Designing a minibinder against an NADH:ubiquinone oxidoreductase intermediate-associated protein 30 domain

How do we cover a surface where oily side chains sit among charged ones? Burying the first kind is favorable, but taking water from the second is costly unless we supply a partner. That is the problem posed by our target, an NADH:ubiquinone oxidoreductase intermediate-associated protein 30 domain-containing protein.

Here is the target: MTLTFTDPSEQQRWYAVDDGVMGGESHSGFRIEAGSGCFYGEVSLENGGGFASVRREPDHIEPLLTQGEGIRLRVRGDGRTYQLRLKSTALEDASAYRVTFTPTKDEWETWDFPWHSFEAVRRGTLLTSAPPLDPHTIHQLGFLIADRTAGSFALYVFRLTELS

And here is our starting binder, with 74 residues and four helices: MKITEEELELFKIAKRQSESLDLYYDITGSNEEEIEKKYKKIMKFIEENPDLYKELKTTSYREAVKKKKERLNQ

In silico complex, binder last:
């Protein structure tokens, strides 16, 4: 399984899910830039807000179902803290599996997330009785920033592969 | 699927609003009563279209529109 960002049409598969529904002022987007994806935007803490996120539409996710021990992510961050979130058919719709990571500012680095490192959550609560993440149940992935810090952010994603 | 393109777009907006409310509750906390009121209103609309909701958990809106256009052109 490999998700790359060399095809510009990949940009159209991503949509923002930000904090505006209840009056938050955070904004985000996803763009293709020089062969990488970029989750970018600005976090605002005003009006009870404090998050921005993007999700990839759920089609063409089946490569995550083949082999591997987890997800390998090649990224260049800005020193802010992000989550990789996975939607699963084993969980209720408001739930997700997540990992949290803080890439070193302005460095390309590789992050390995074994399947067992993902935690199931729903509405801020850890679901301790949820099953371990089964990669065959994954139908959507996304990135989120909610690190209690206002300001601009950018996370460059060169590729996402299986962890062998 | 017997839904119009306009109805599919409204459904897409509602589902994305429900996703934002899920995260709002998760990340910011605290206005539980107003969040639940808005969430119930949005989910009622989504639940009135159960076959579409089930399909779009694993199919993109772009693919759903493409399938609809292909049927109309045949």
């Amino acid at each position: 399984m490999t998700l790359t960002f060399t095809d510009p049409s990949e940009q159209q598969r991503w949509y923002a899910v930000d904090d505006g529904v209840m009056g938050g002022e955070s904004h985000s987007g996803f763009r293709i830039e020089a062969g990488s994806g970029c989750f970018y935007g600005e976090v605002s803490l005003e009006n009870g807000g404090g998050f921005a996120s993007v999700r990839r539409e759920p089609d063409h996710i089946e490569p995550l179902l083949t082999q591997g021990e987890g997800i390998r992510l090649r990224v260049r961050g800005d020193g802010r803290t992000y989550q990789l979130r996975l939607k699963s058919t084993a969980l209720e719709d408001a739930s997700a599996y997540r990992v949290t990571f803080t890439p070193t500012k302005d460095e390309w680095e590789t992050w390995d997330f074994p399947w067992h490192s993902f935690e199931a959550v729903r509405r801020g609560t850890l679901l301790t009785s949820a099953p371990p993440l089964d990669p065959h149940t994954i139908h959507q992935l996304g990135f989120l920033i909610a690190d209690r810090t206002a300001g601009s952010f950018a996370l460059y994603v060169f590729r996402l592969t299986e962890l062998s | 699927m017997k839904i119009t393109e306009e109805e599919l777009e409204l459904f897409k907006i509602a589902k994305r609003q429900s996703e934002s409310l899920d995260l709002y509750y998760d990340i910011t906390g605290s206005n539980e009563e107003e969040i639940e009121k808005k969430y119930k209103k949005i989910m009622k609309f989504i639940e009135e279209n159960p076959d579409l909701y089930k399909e779009l958990k694993t199919t993109s809106y772009r693919e759903a529109v493409k399938k609809k256009k292909e049927r109309l052109n045949q």

Every structure and binding effect I describe is a computational prediction, not a measurement. We compare each mutant with the parent sequence, meaning the best design so far. Residues belong to the binder unless I assign them to the target.

1. We begin with L23→Q/K57→P/T59→Y. L23, in helix 1, rests on target V17, F51 and L144; K57, in helix 3, bonds to target D93 and H139; loop residue T59 grazes target P58. The predicted effect on binding is very unfavorable, and no reliable complex emerges. A polar group in an oily patch, or proline in a helix, could explain it.

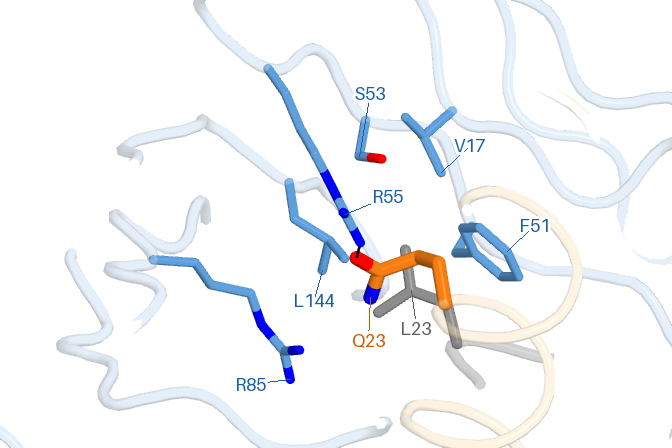
L23→Q near target V17, F51 and L144, with the old side chain gray, the new one orange and target residues blue. These views use one predicted model apiece and draw its polar contacts as dashes; the discussion ignores those that don't recur across predictions.

2. Next is R16→F/Y25→W, both in helix 1. R16 lies against target Y15 and forms a salt bridge with target E57, while Y25 leans on target R123. With these in place, the target is predicted to be engaged far worse. The binder's placement becomes uncertain, perhaps through lost charge pairing or added bulk.

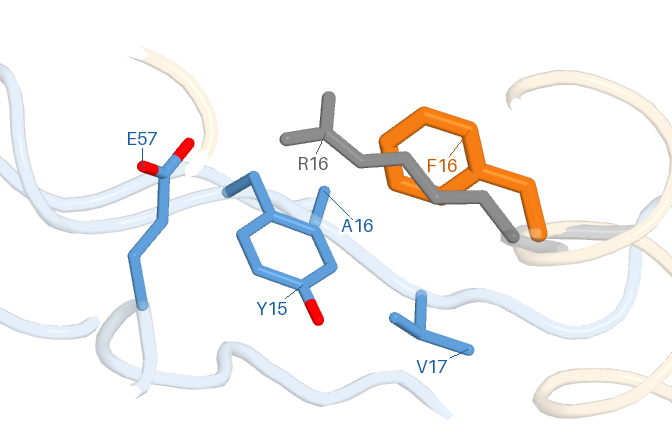
R16→F beside target Y15 and E57.

3. Now take L23→Y/I27→T. L23 covers the oily patch, and I27, a turn along, touches target F51 and A146. If we introduce these, binding is expected to stay about the same, so we keep the parent sequence. Y23 retains the packing, reaches target R85 and hydrogen-bonds to target R55, while T27 loses target A146. Position 23 apparently has room for a ring.

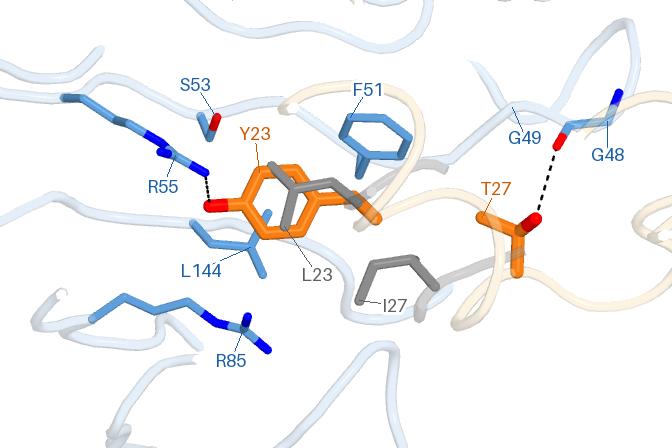
L23→Y/I27→T with target F51, R55, R85 and L144.

4. Consider S20→N/E34→P. S20, in helix 1, touches target V21 and hydrogen-bonds to the backbone of target D18; E34, in helix 2, brushes target M22. Predicted binding goes down sharply, leaving no dependable arrangement to inspect. Asparagine may crowd a tight spot, or proline may distort helix 2.

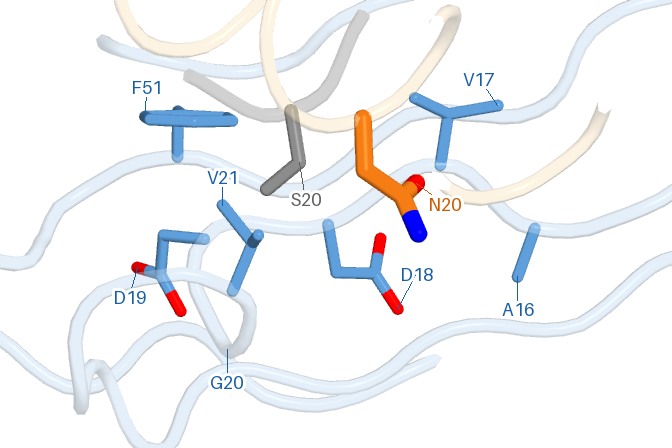
S20→N near target D18 and V21.

5. In L23→K/Y39→V/E63→D, we replace the leucine on the oily patch, a helix 2 tyrosine skimming target R123, and a helix 4 glutamate without a steady partner. The computed effect is strongly unfavorable, with no settled binding mode. I suspect the cost of burying lysine near the target's arginines.

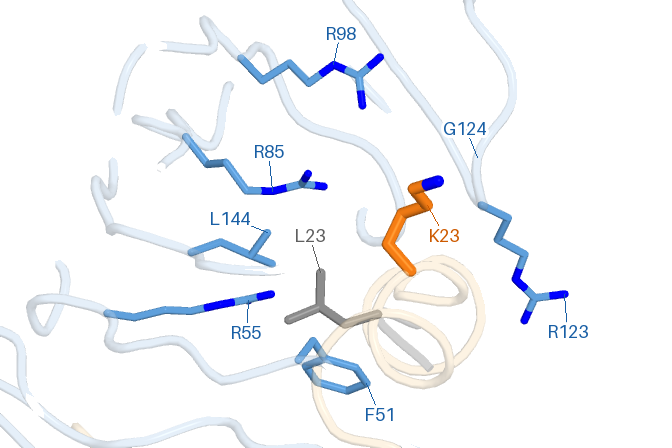
L23→K, overlaid on the parent's pose, near target F51, R55, R85 and L144.

6. We turn to T28→Y/K57→Y. T28, in helix 1, just reaches target G48, and K57 bonds to target D93 and H139. This mutant is modelled as engaging the target worse than the parent sequence. Y28 gains packing on target F51 and hydrogen bonds to the backbone of target G49 and G50, and Y57 lies against target K87 and H139. But the salt bridges from positions 16 and 57 disappear, as does Y53's hydrogen bond to target D93, and those losses may outweigh the gains.

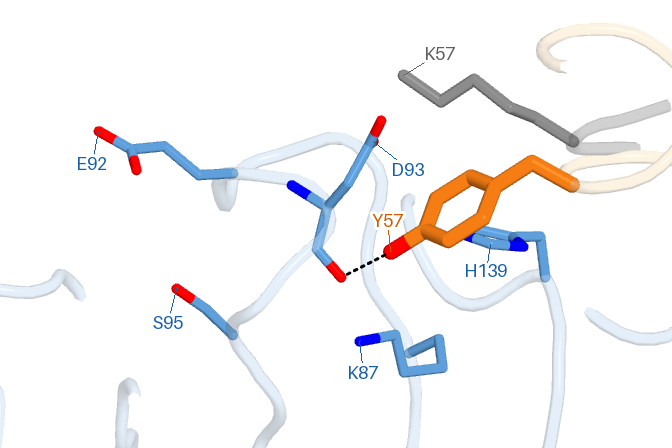
K57→Y among target K87, D93 and H139.

7. What about Q17→N/Y25→Q? In helix 1, Q17 touches target V21 and Y25 touches target R123. If both are replaced, predicted binding stays about level, and the parent sequence stands. Both contacts survive, and Q25 adds a hydrogen bond to target R123, though K38 leaves target V21. Position 25 seems not to need a ring.

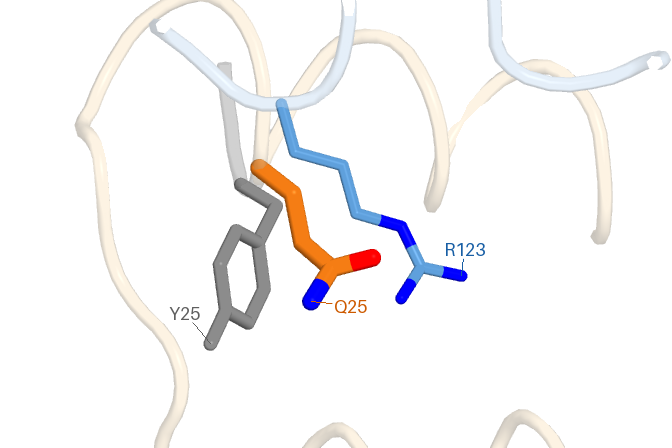
Y25→Q beside target R123.

8. Now E19→S/D26→N/E63→Y. E19 contacts target Y15 and V17 and pairs with target R55; D26 pairs with target R85 and bonds to the backbone of target G124; E63 has no regular contact. Computed binding falls steeply, and the binder cannot be placed with confidence. Removing two helix 1 acids that face arginines is the likely cause.

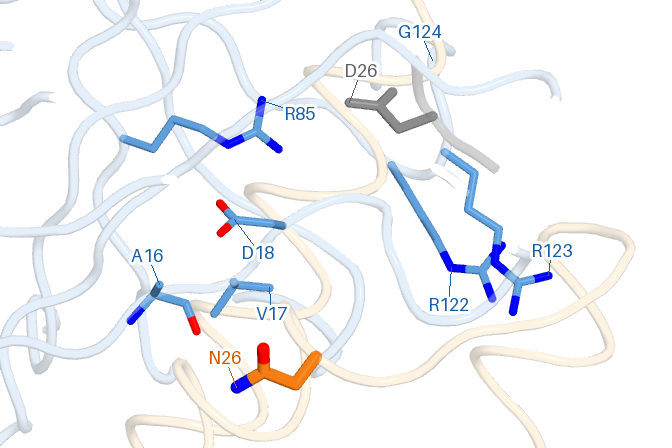
D26→N, overlaid on the parent's pose, near target R85, R123 and G124.

9. With L23→I/D26→E/T58→N, we alter the leucine on the oily patch, the partner of target R85, and a helix 3 contact with target H139. The predicted effect is unfavorable. E26 now pairs with target R85 and R98, and N58 keeps its contact, but I23 misses target V17. The hydrogen bond to target G124 and R16's salt bridge also go. Side-chain shape may matter here even when the chemistry is conserved.

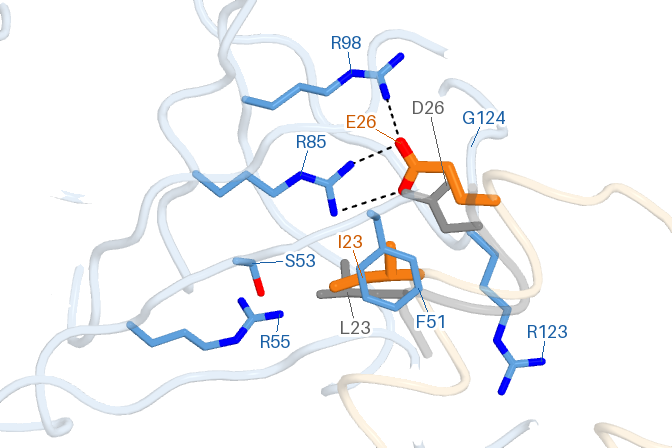
L23→I/D26→E with target F51, R85, R98 and G124.

10. Next comes L21→A/E34→K. L21, in helix 1, rests on target V21 and M22, and E34 only grazes that methionine. In the model, the target is engaged about as well as by the parent sequence, which we retain. A21 hardly reaches target M22 and K34 has no lasting contact, suggesting that this packing is dispensable.

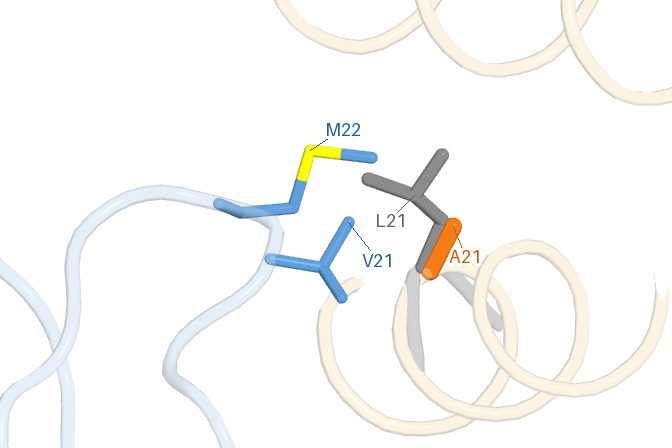
L21→A beside target V21 and M22.

11. Take L23→K/T58→S/Y61→V. L23 sits on the oily patch, T58 touches target H139, and Y61, in helix 4, bonds through its backbone to target E57. If these go in, binding is expected to weaken greatly. No convincing complex forms, and the lysine shared with mutant 5 is again my suspect.

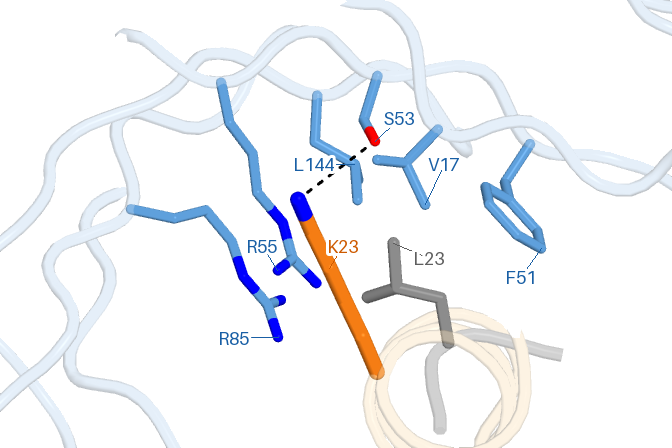
L23→K near target V17, F51 and L144.

12. Now S20→A/T28→I. S20 touches target V21 and bonds to the backbone of target D18, while T28 brushes target G48. Predicted binding goes up greatly, and this becomes the parent sequence. A20 gives up the hydrogen bond but stays against target V21, I28 covers target G50 and F51, and Y24 gains a bond to the backbone of target G48. Nonpolar side chains probably suit these loop surfaces better than hydroxyls, although we cannot divide the credit.

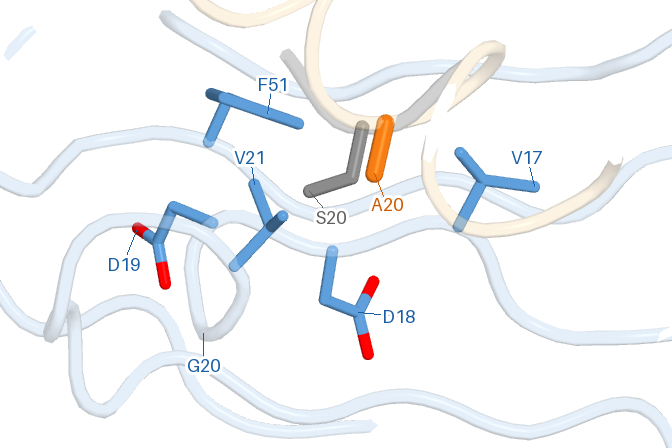
S20→A near target D18, V21 and F51.

13. From there we try A20→S/Y24→Q. A20 touches target V21; Y24, in helix 1, spreads over target D19, M22, G48 and F51. The computed effect is unfavorable. S20 recovers its hydrogen bond, and Q24 keeps the bond to target G48 but packs against only target M22 and F51. Either the hydroxyl's burial or the smaller footprint could be responsible.

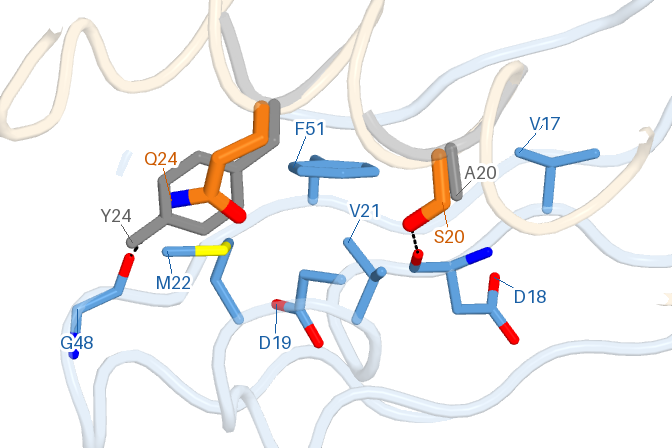
A20→S/Y24→Q with target D18, V21, M22, G48 and F51.

14. Consider R16→V/I35→M. R16 contacts target Y15 and E57, and I35, in helix 2, meets target M22. With these replacements, predicted engagement is worse than the parent sequence's. V16 still touches target Y15 and M35 still touches target M22, so the missing salt bridge to target E57 is a plausible reason.

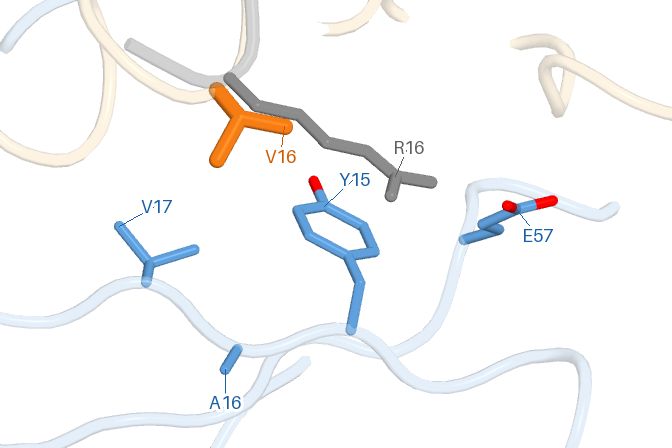
R16→V beside target Y15 and E57.

15. In A20→S/Y24→Q/K68→Y, we revisit the pair facing target V21, M22 and F51, and also replace a helix 4 lysine with no steady contact. If all three go in, binding is predicted to weaken. S20 and Q24 behave as in mutant 13, and Y68 finds no partner, which may be why it offers no rescue.

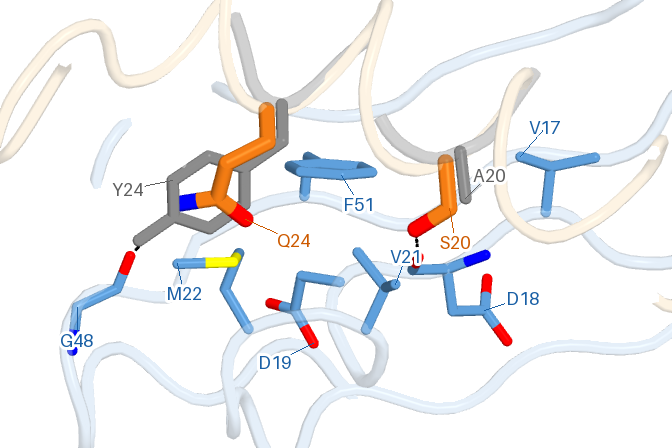
A20→S/Y24→Q near target D18, V21, M22 and G48.

16. Next is S18→A/Y24→Q/Y25→L, all in helix 1. S18 has no stable contact, Y24 spans target D19, M22, G48 and F51, and Y25 leans on target R123. Modelled binding goes up, and we carry all three into the parent sequence. Q24 keeps the bond to target G48, L25 lies against target R123, and D22 gains a salt bridge to that arginine. A18 has no target partner but may stabilize the helix. Since Q24 also appears in two losing mutants, I would not credit it with the gain.

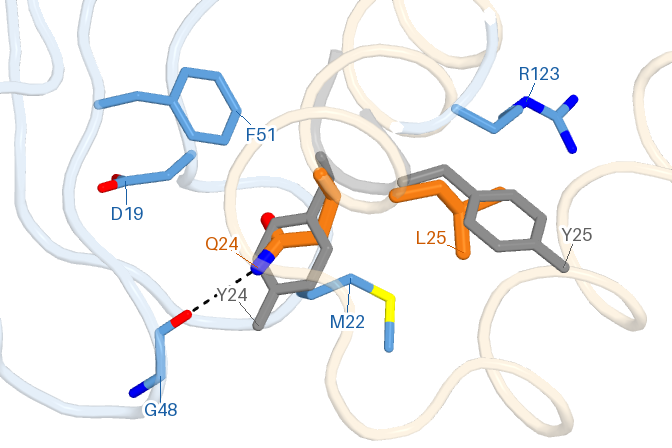
Y24→Q/Y25→L with target M22, G48, F51 and R123.

17. Now L23→D/Y53→F. L23 occupies the oily patch, and Y53, in helix 3, touches and hydrogen-bonds to target D93. The predicted effect is severely unfavorable, with no trustworthy placement. Aspartate probably pays dearly for burial despite the nearby arginines, and phenylalanine lacks the bonding hydroxyl.

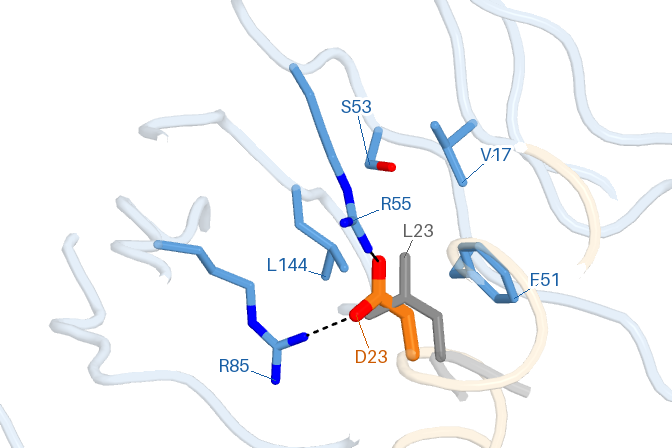
L23→D among target V17, F51, R55, R85 and L144.

18. Take L21→K/K57→R/S60→E. L21 touches target V21 and M22, K57 bonds to target D93 and H139, and loop residue S60 sits against target E57 and D59, hydrogen-bonding to the latter. With these in place, computed engagement is far worse, and the complex is unresolved. Glutamate beside two target acids may be repelled, though the other replacements could contribute.

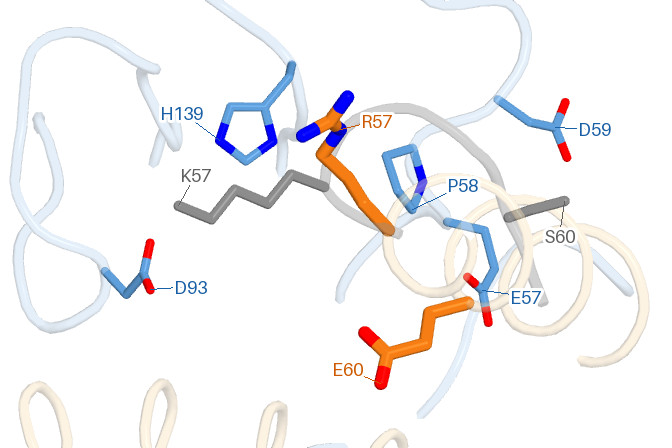
K57→R/S60→E, overlaid on the parent's pose, near target E57, D59, D93 and H139.

19. We turn to I28→F/E34→D/Y61→N. I28 covers target G50 and F51, E34 now rests on target M22, and Y61 skims target E57. If we introduce these, binding is expected to weaken. F28 adds contact with target G49, but D34 and N61 lose their partners, and Y53 and K57 lose their bonds to target D93. Those losses may explain the result, though the contacts do not reveal which replacement disturbs helix 3.

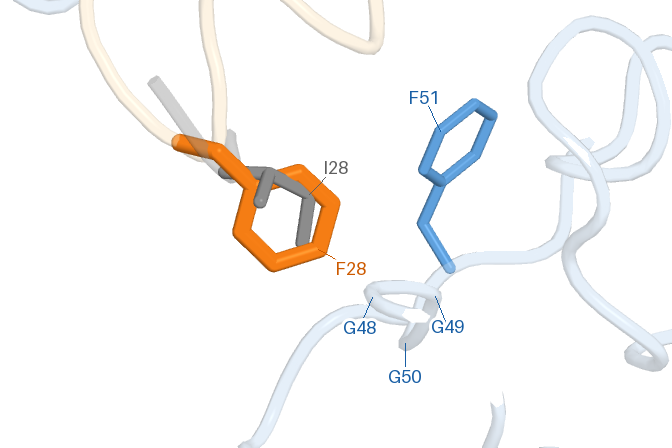
I28→F against target G48, G49, G50 and F51.

The best design is therefore mutant 16, which carries S18→A/S20→A/Y24→Q/Y25→L/T28→I. It is predicted to bind far better than the start, with a confidently modelled interface.

Here is its sequence: MKITEEELELFKIAKRQAEALDLQLDIIGSNEEEIEKKYKKIMKFIEENPDLYKELKTTSYREAVKKKKERLNQ

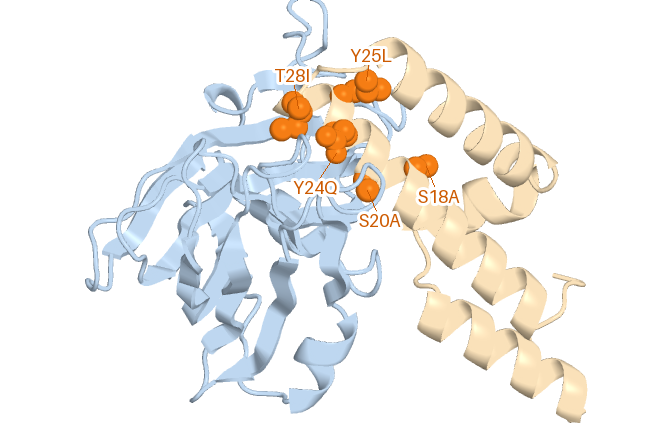
The whole final complex, with the target pale blue, the binder pale orange and side chains that differ from the start as orange spheres.

So what does this target want? Our replacements come in groups, so lessons about single positions are inferences. The predictions favor a helix 1 with a nonpolar face: leucine at 23 on target V17, F51 and L144, a small alanine at 20 against target V21, and isoleucines at 27 and 28 around target F51. Tyrosine appears tolerable at 23, position 21 can shrink, and positions 24 and 25 need not be aromatic.

Around that face, the predictions favor complementary charges: R16 for target E57, E19 for target R55, D26 for target R85, and D22 and E36 for target R123. In helix 3, they favor keeping Y53 and K57 on target D93.

They disfavor a charge or an amide at 23, proline within the helices, an acid at 60, and giving up those charge pairs for extra packing. The favored binder covers the oily center while supplying partners for the charges around it.